# Side-chain swaps in a minibinder for PAPS 3'-phosphatase

The target is 3'-phosphoadenosine 5'-phosphosulfate (PAPS) 3'-phosphatase from Pseudomonadaceae.

Target sequence: MVSMPTNGRFYVGGAGLGAWRCDEGGTPVAIQVRDVPGPGEAFTVVASRRHSSPEQERLLAGLSASLGELQLANIGSSLKFCLLAEGAADCYPRLAPTSQWDTAAAQGVLEGAGGEVLDLRGDAFCYPARESLLNEFFLALPAKAAWRSRLLELARG

Starting binder: SEDERFDRRLDRIAERFKDSDDPEKRRAYESIKKYRKFSPSRKKAVRALMRPVLEKAAEAGKDKDKKPRVFYLAMVQEDGVVALQFFV

Structure prediction before any mutation:
């Protein structure tokens, strides 16, 4: 069971600056990615069935074969990074188009929490500033995940 | 108060960036404008959340290179996320 962010929750972070979460009226809490699910927690993939693709479906099948039964968290695009940043989910593959602005802000929070966003070659993902029609997929994950290479292999097909 | 001094500092930064052609400075300007329109309770939450980031930035800012650092804030709303960008 994955706890979803609620209205009025704030996330802050940046590369080299850490990451925090706070509800209105609450106290800031430091957050970080989880490298592996905690005891009793399923490996959780953030994914949307409404924007799925053949590549995405093949990736999920391969992850399940490698890691066992997956839990899927279906949430708004930008919030997916925040779930990873607070250790509530393990990865977010996006093999479909996404909004650049919302993703860039949430990517900063994830990077502050110890995560990374990669293209399918395993390089740092960069949003094209000159040509928004370029259809680039990405993978968001903890930077130190032991399953990083396997995820990249599966994403390539 | 400390809250009022914090807000006035952001206003001074916004005034400096108001007419900038730099996209990152434009986004920071717009972010301060959005913050200033938040309710008092939301502004308080933002200020509290920014404190640990600013403390971390101050520790790093003791380095020889005084490059500005960018950080991001995402506020969850019913219809999505409001993204803000700030410099330190």
């Amino acid at each position: 069971m994955v706890s979803m962010p609620t209205n009025g929750r704030f996330y802050v972070g940046g590369a080299g600056l850490g990451a925090w979460r706070c509800d209105e009226g609450g106290t800031p809490v430091a957050i970080q990615v989880r490298d592996v699910p905690g005891p009793g927690e399923a490996f959780t993939v953030v994914a949307s069935r409404r924007h799925s693709s053949p590549e995405q479906e093949r990736l999920l099948a391969g992850l399940s074969a490698s890691l066992g039964e997956l839990q899927l968290a279906n949430i708004g695009s930008s919030l997916k990074f925040c779930l990873l940043a607070e250790g509530a989910a393990d990865c977010y593959p996006r093999l479909a188009p996404t909004s650049q602005w919302d993703t860039a802000a949430a990517q900063g929070v994830l990077e502050g929490a110890g995560g990374e966003v990669l293209d399918l070659r395993g390089d740092a993902f960069c949003y094209p500033a000159r040509e928004s029609l370029l259809n680039e997929f990405f993978l968001a994950l903890p930077a130190k995940a032991a399953w990083r290479s396997r995820l990249l292999e599966l994403a390539r097909g | 108060s400390e809250d009022e001094r914090f807000d006035r500092r952001l206003d001074r930064i916004a005034e400096r960036f108001k007419d900038s052609d730099d996209p990152e400075k434009r986004r920071a300007y717009e972010s301060i404008k959005k913050y200033r329109k938040f309710s008092p309770s939301r502004k308080k939450a933002v200020r509290a959340l920014m404190r640990p980031v600013l403390e971390k930035a101050a520790e790093a800012g003791k380095d020889k290179d005084k490059k500005p650092r960018v950080f991001y804030l995402a506020m969850v709303q019913e219809d999505g996320v409001v993204a803000l960008q700030f410099f330190v």

Every structure and outcome here is predicted by computation, and none has been measured in an experiment.

## The binder's strands and helix 3

What does A83R, in the binder's strand 2, do to the starting design?

Result: The modelled interface deteriorates, so the starting design remains the running best. Alanine only grazes target A105, whereas arginine rests against it, and binder V76 loses touch with target R9. A long, charged side chain may be a poor match for this small nonpolar neighbour.

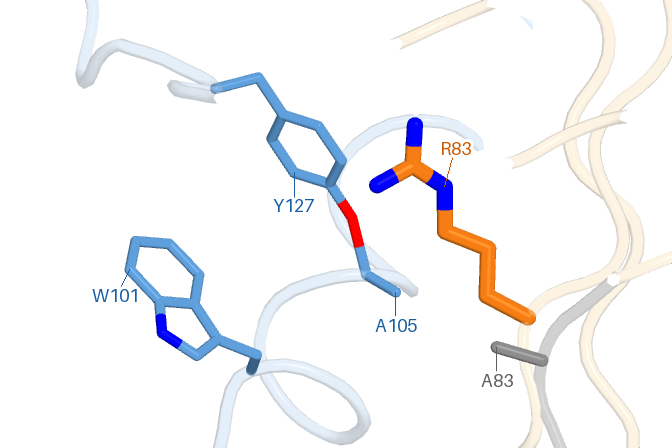
A83R near target W101, A105 and Y127, with the old side chain gray, the new one orange and target residues blue. In every panel, a dashed line is a polar contact in that particular model; the discussion ignores those that don't recur across predictions.

How does a mutant with V53I in helix 3 and Y72F in strand 1 fare?

Result: The modelled interface is about as good as before, and neither swap is kept. The binder shifts. I53 adds target G13 to valine's contacts with V12, L17 and W20. F72 moves from target A105 and G108 to F10, while its backbone hydrogen bond to G13 passes to binder F71. Gains and losses may cancel.

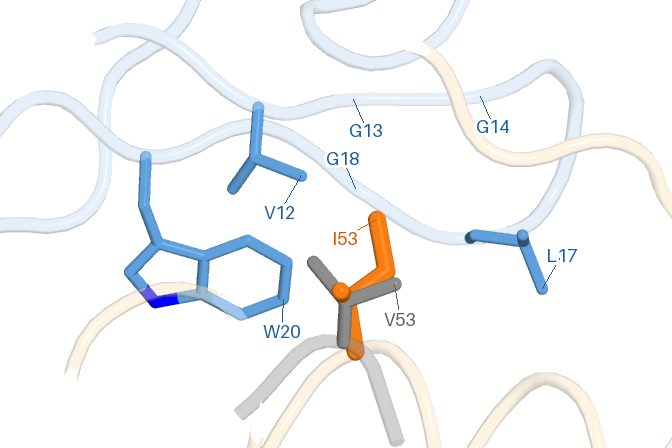
V53I among target V12, G13, L17 and W20.

What follows from V76I, in strand 1?

Result: The swap is expected to hurt and is dropped. Valine lies against target T6, N7, R9, Y11 and L79, and its backbone hydrogen-bonds to G8 and R9. Isoleucine retains only the Y11 contact. In this design, the extra carbon seems to disturb the pairing of binder and target strands.

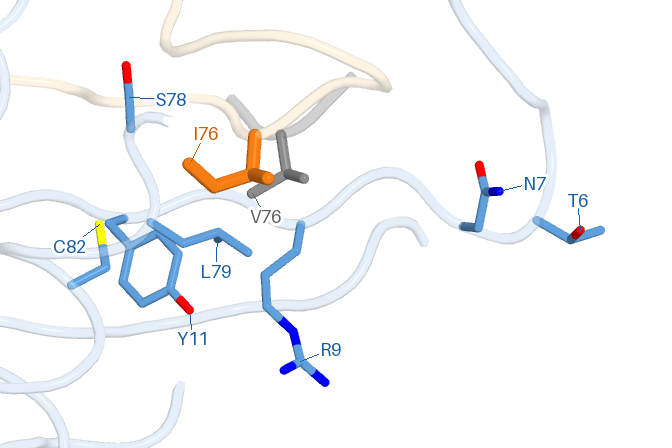
V76I beside target T6, N7, R9, Y11 and L79.

## The binder's loops and helix 3

What happens with two loop swaps, F38I and E78A?

Result: The modelled interface holds roughly level, and the running best stands. Neither residue at 38 has a steady target contact. Binder E78 only brushes target N7, while A78 makes a backbone hydrogen bond to target S78. The binder shifts, however, and its V46 and L49 leave target F10, perhaps offsetting that gain.

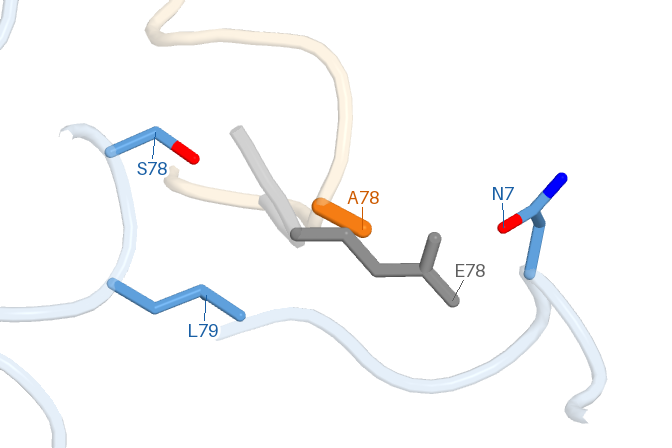
E78A near target N7, S78 and L79, with the old binder superposed on the new pose.

And E78R alone?

Result: This mutant is set aside because the modelled interface deteriorates. The swap reverses the charge, and arginine settles against target N7, which glutamate hardly reaches. No other contact changes, so the contacts leave the decline unexplained.

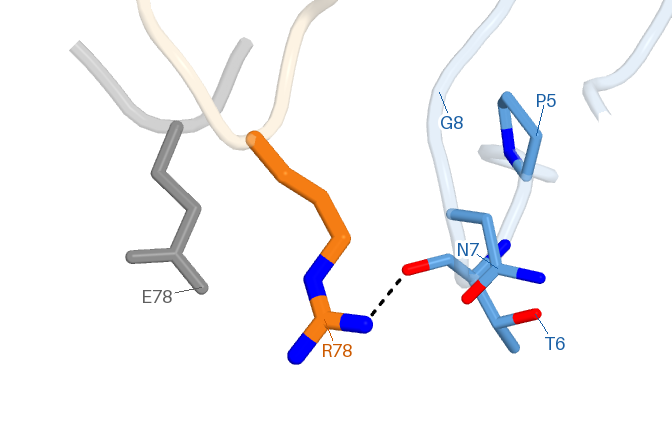
E78R beside target P5, T6, N7 and G8.

What do A45L and A57M, both in helix 3, do together?

Result: They are expected to hurt greatly and are discarded. The binder adopts a different pose. A45 fits against target F10 and E24, whereas L45 meets F10 and P28. A57 grazes target L17, but M57 finds no steady partner. Larger side chains may keep the helix from seating as before, though either swap could be responsible.

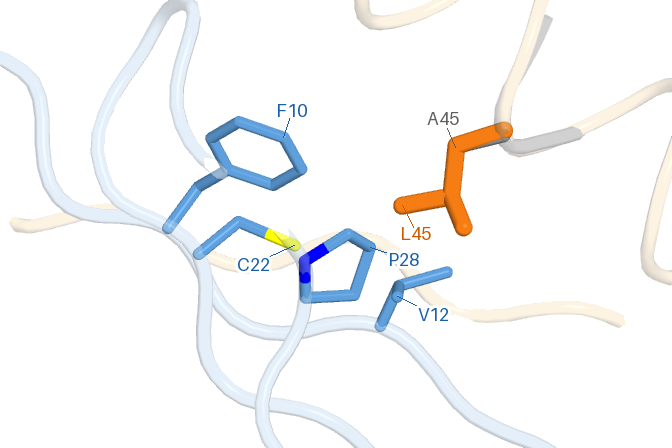
A45L near target F10, V12, C22 and P28, with the old binder superposed on the new pose.

## Along the binder's strand 1

What is the effect of V70P, at the beginning of strand 1?

Result: The modelled interface improves, and this mutant becomes the running best. Valine and proline both merely skim target G14 and L17, although binder V88 now reaches L17. Proline restricts the backbone, so it may help by holding the strand in a suitable shape.

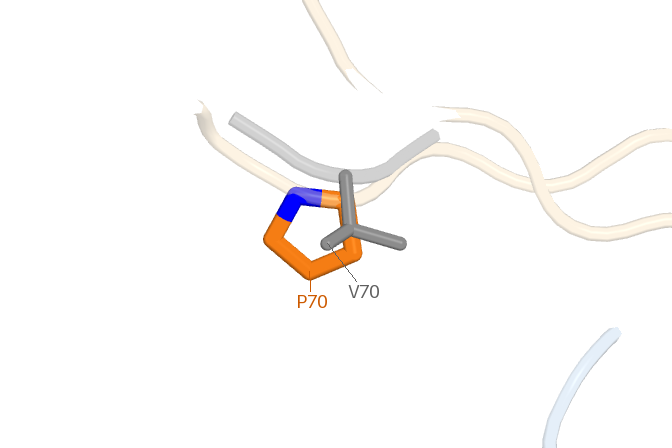
V70P, with no target residue close enough to be drawn.

With P70 in place, how do the neighbouring swaps M75E and V76I fare?

Result: They make little predicted difference and are not kept. Glutamate lies on target F10 as methionine does. I76 loses valine's contacts with target P5 and T6, but this time keeps the backbone bonds to G8 and R9. That preserved pairing may be why isoleucine is tolerated here.

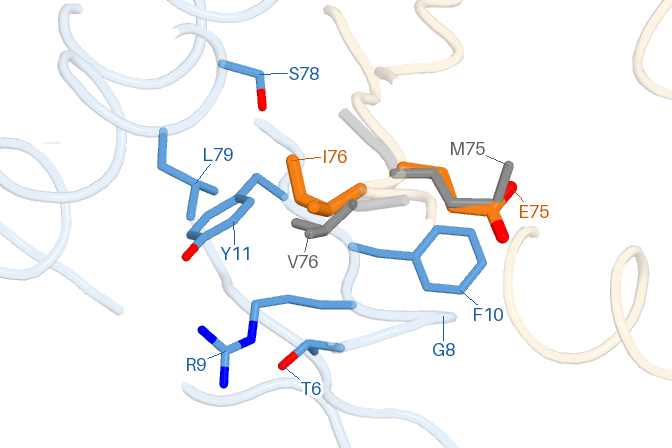
M75E and V76I beside target G8, R9, F10, Y11 and L79.

What does A74F, in the middle of strand 1, do?

Result: It is expected to hurt, so alanine stays. Both residues hydrogen-bond through the backbone to target Y11, and phenylalanine adds packing against Y11, C82, A105, A106 and V109. Yet binder V76 loses its bond to target G8 and its packing on R9, and binder V81 leaves target L79. The ring may fill this space at the cost of prying the neighbouring stretch loose.

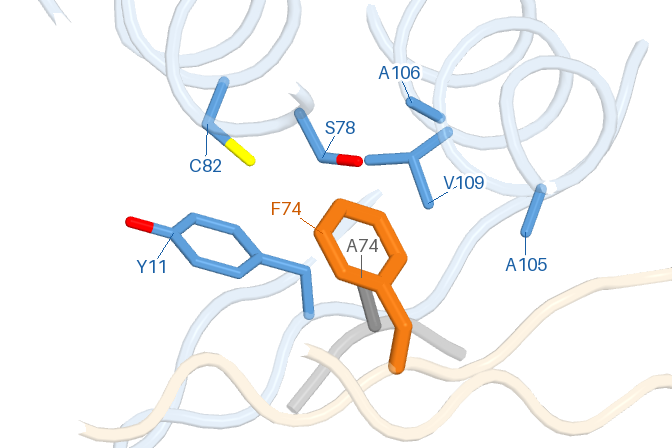
A74F among target Y11, C82, A105, A106 and V109.

What if V76I is paired with Q85M, in strand 2?

Result: The modelled interface deteriorates sharply, and both swaps are dropped. Position 85 has no steady target contact either way. I76 keeps the backbone bond to target R9 but loses the one to G8, along with packing on P5, T6 and R9. Weakened strand pairing again accompanies a decline, though Q85M may share the blame.

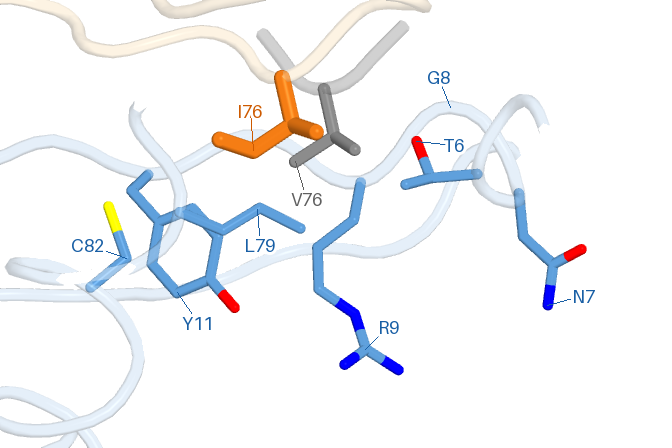
V76I near target T6, G8, R9, Y11 and L79.

## Around the target's F10, L17 and A105

How does the binder respond to R42K in helix 3 and K62L in a loop?

Result: The pair is expected to help and joins P70 in the running best. Before the swap, R42 lies on target F10 and makes a backbone hydrogen bond to E24. Lysine keeps the F10 contact and forms a salt bridge with E24. Position 62 goes from no steady contact to a light touch on target L17. The charge pairing is a plausible benefit, but neither swap is tested alone.

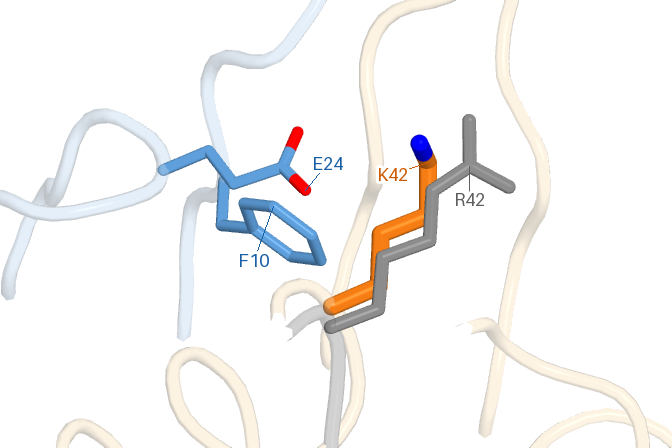
R42K beside target F10 and E24.

What does M75L, in strand 1, change?

Result: The modelled interface is essentially unchanged, and methionine is retained. Leucine keeps the contact with target F10 and adds G8, while binder V76 loses target N7. Since glutamate is also tolerated in an earlier pair, position 75 seems fairly permissive.

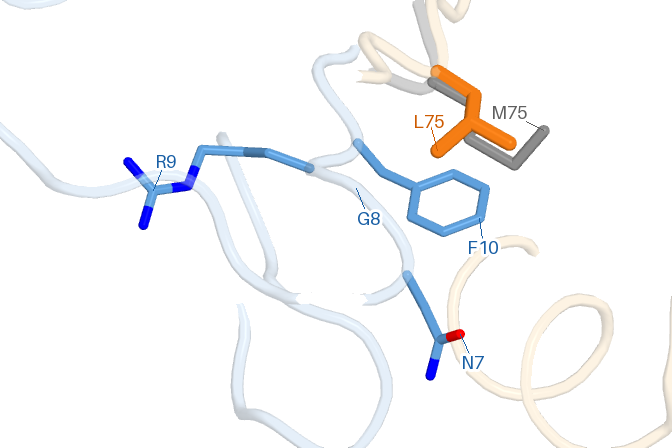
M75L beside target N7, G8, R9 and F10.

What comes of K42H in helix 3 with Y72L in strand 1?

Result: The modelled interface deteriorates markedly, leaving the running best in place. Histidine, shorter than lysine and mostly uncharged, touches target E24 without a salt bridge and loses F10. L72 keeps tyrosine's backbone bond to target G13 and its contact with A105, but no longer covers G108. Either loss could matter.

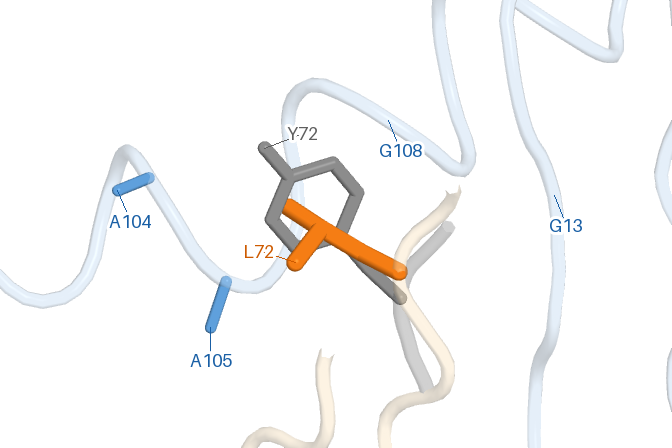
Y72L near target G13, A104, A105 and G108.

And K42E with Y72N, at the same positions?

Result: This pair is expected to hurt too, and is not kept. E42 still lies on target F10, but replaces the salt bridge with a negative charge close to the negative E24. N72 holds on to target G13 and A105 while losing G108. Charge repulsion and the loss of tyrosine's broad ring are both plausible costs.

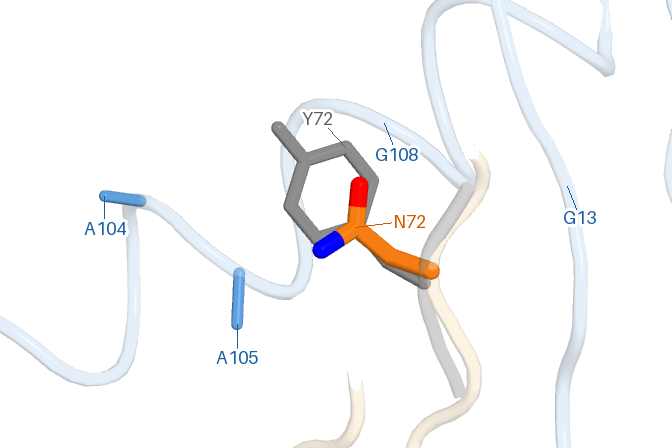
Y72N near target G13, A104, A105 and G108.

How does a mutant with R69Q in a loop and Q77M in strand 1 compare?

Result: It is predicted to do about as well as the running best, which stays. Glutamine at 69 rests on target L17, which arginine only brushes, and position 77 hardly reaches target N7 with either side chain. Binder E78 gains a backbone hydrogen bond to N7, but binder V46 and L73 leave target F10, so the changes may balance.

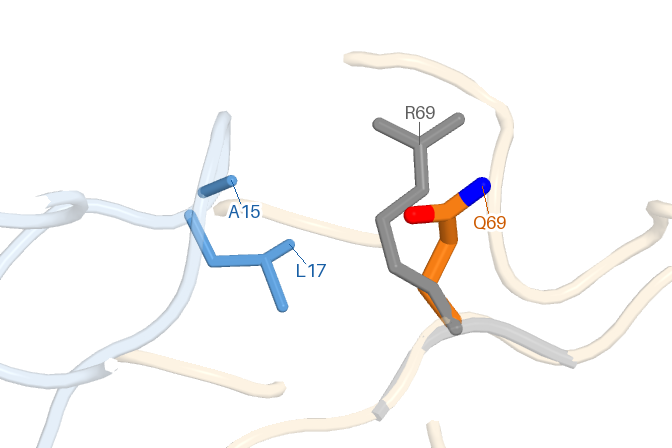
R69Q beside target A15 and L17.

What happens when A45G in helix 3 accompanies Y72L?

Result: The swaps are expected to hurt badly, and both are dropped. The binder shifts. Glycine loses alanine's contact with target F10, and binder K42 loses its salt bridge to target E24. L72 only skims target G13 and A105, without tyrosine's backbone bond or G108 contact. Glycine may loosen the helix while leucine undermines the strand, but their effects cannot be separated.

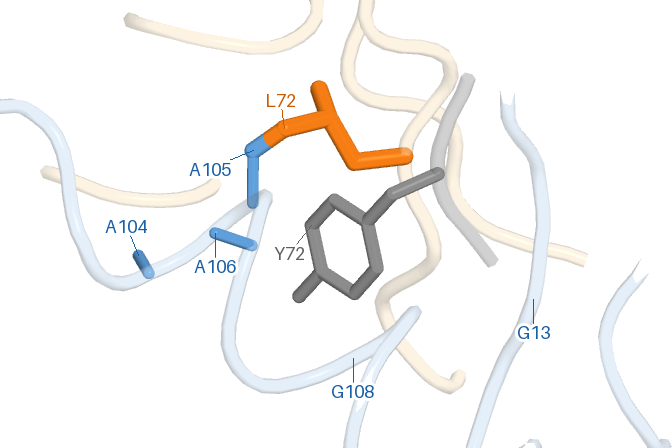
Y72L near target G13, A105 and G108, with the old binder superposed on the new pose.

What do A74I in strand 1 and A83P in strand 2 do?

Result: The modelled interface improves, and both swaps are carried forward. I74 keeps alanine's backbone bond to target Y11 and adds packing against C82, A105 and A106. P83, like alanine, only grazes A105, and binder R69 gains a hydrogen bond to the backbone of target A15. Isoleucine seems to fill the nonpolar space without the disruption seen with phenylalanine, although proline may also contribute.

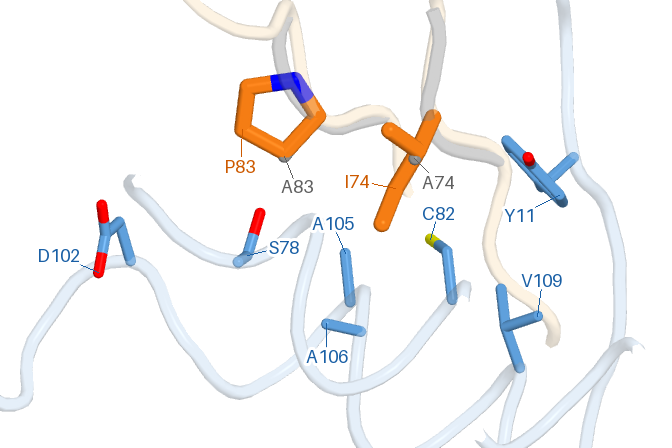
A74I and A83P near target Y11, C82, A105 and A106.

## The whole complex

The best design overall carries R42K, K62L, V70P, A74I and A83P. Its modelled interface is far better than the starting one and is predicted with confidence.

Final binder: SEDERFDRRLDRIAERFKDSDDPEKRRAYESIKKYRKFSPSKKKAVRALMRPVLEKAAEAGLDKDKKPRPFYLIMVQEDGVVPLQFFV

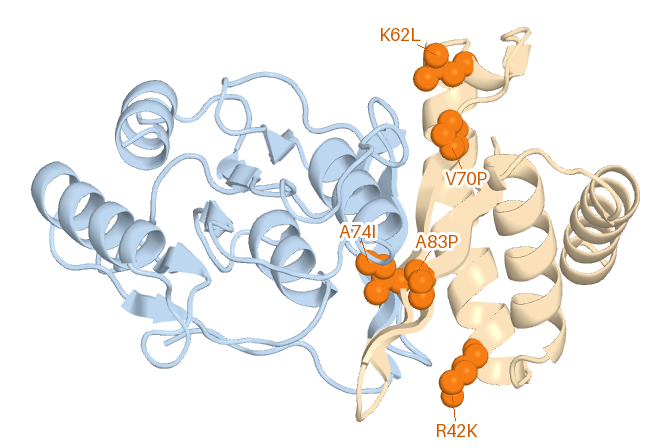
The final complex, with the target pale blue, the binder pale orange and side chains that differ from the start as orange spheres.

## What this target wants

The predictions favor a binder strand that pairs with the target's backbone, through Y72 to target G13, I74 to Y11, and V76 to G8 and R9. Valine is the safest choice at 76, where isoleucine is neutral at best. Position 74 appears to suit a medium-sized nonpolar side chain rather than a bulky ring. An aromatic residue seems preferable at 72, although every alternative comes with a second swap. Proline is favored at 70, and 75 is more forgiving.

Alongside the strand, helix 3 covers the target's nonpolar F10, V12, L17 and W20, using binder A45, V46, L49, P52 and V53, with help from F71 and L73 on the strand. The predictions favor keeping that face hydrophobic, with alanine at 45 and lysine at 42 to pair with target E24.

They disfavor arginine at binder positions 78 and 83 and, on the evidence of paired swaps, histidine or glutamate at 42, leucine or glycine at 45, and leucine or asparagine at 72. Added bulk looks most useful when it leaves the strand pairing intact.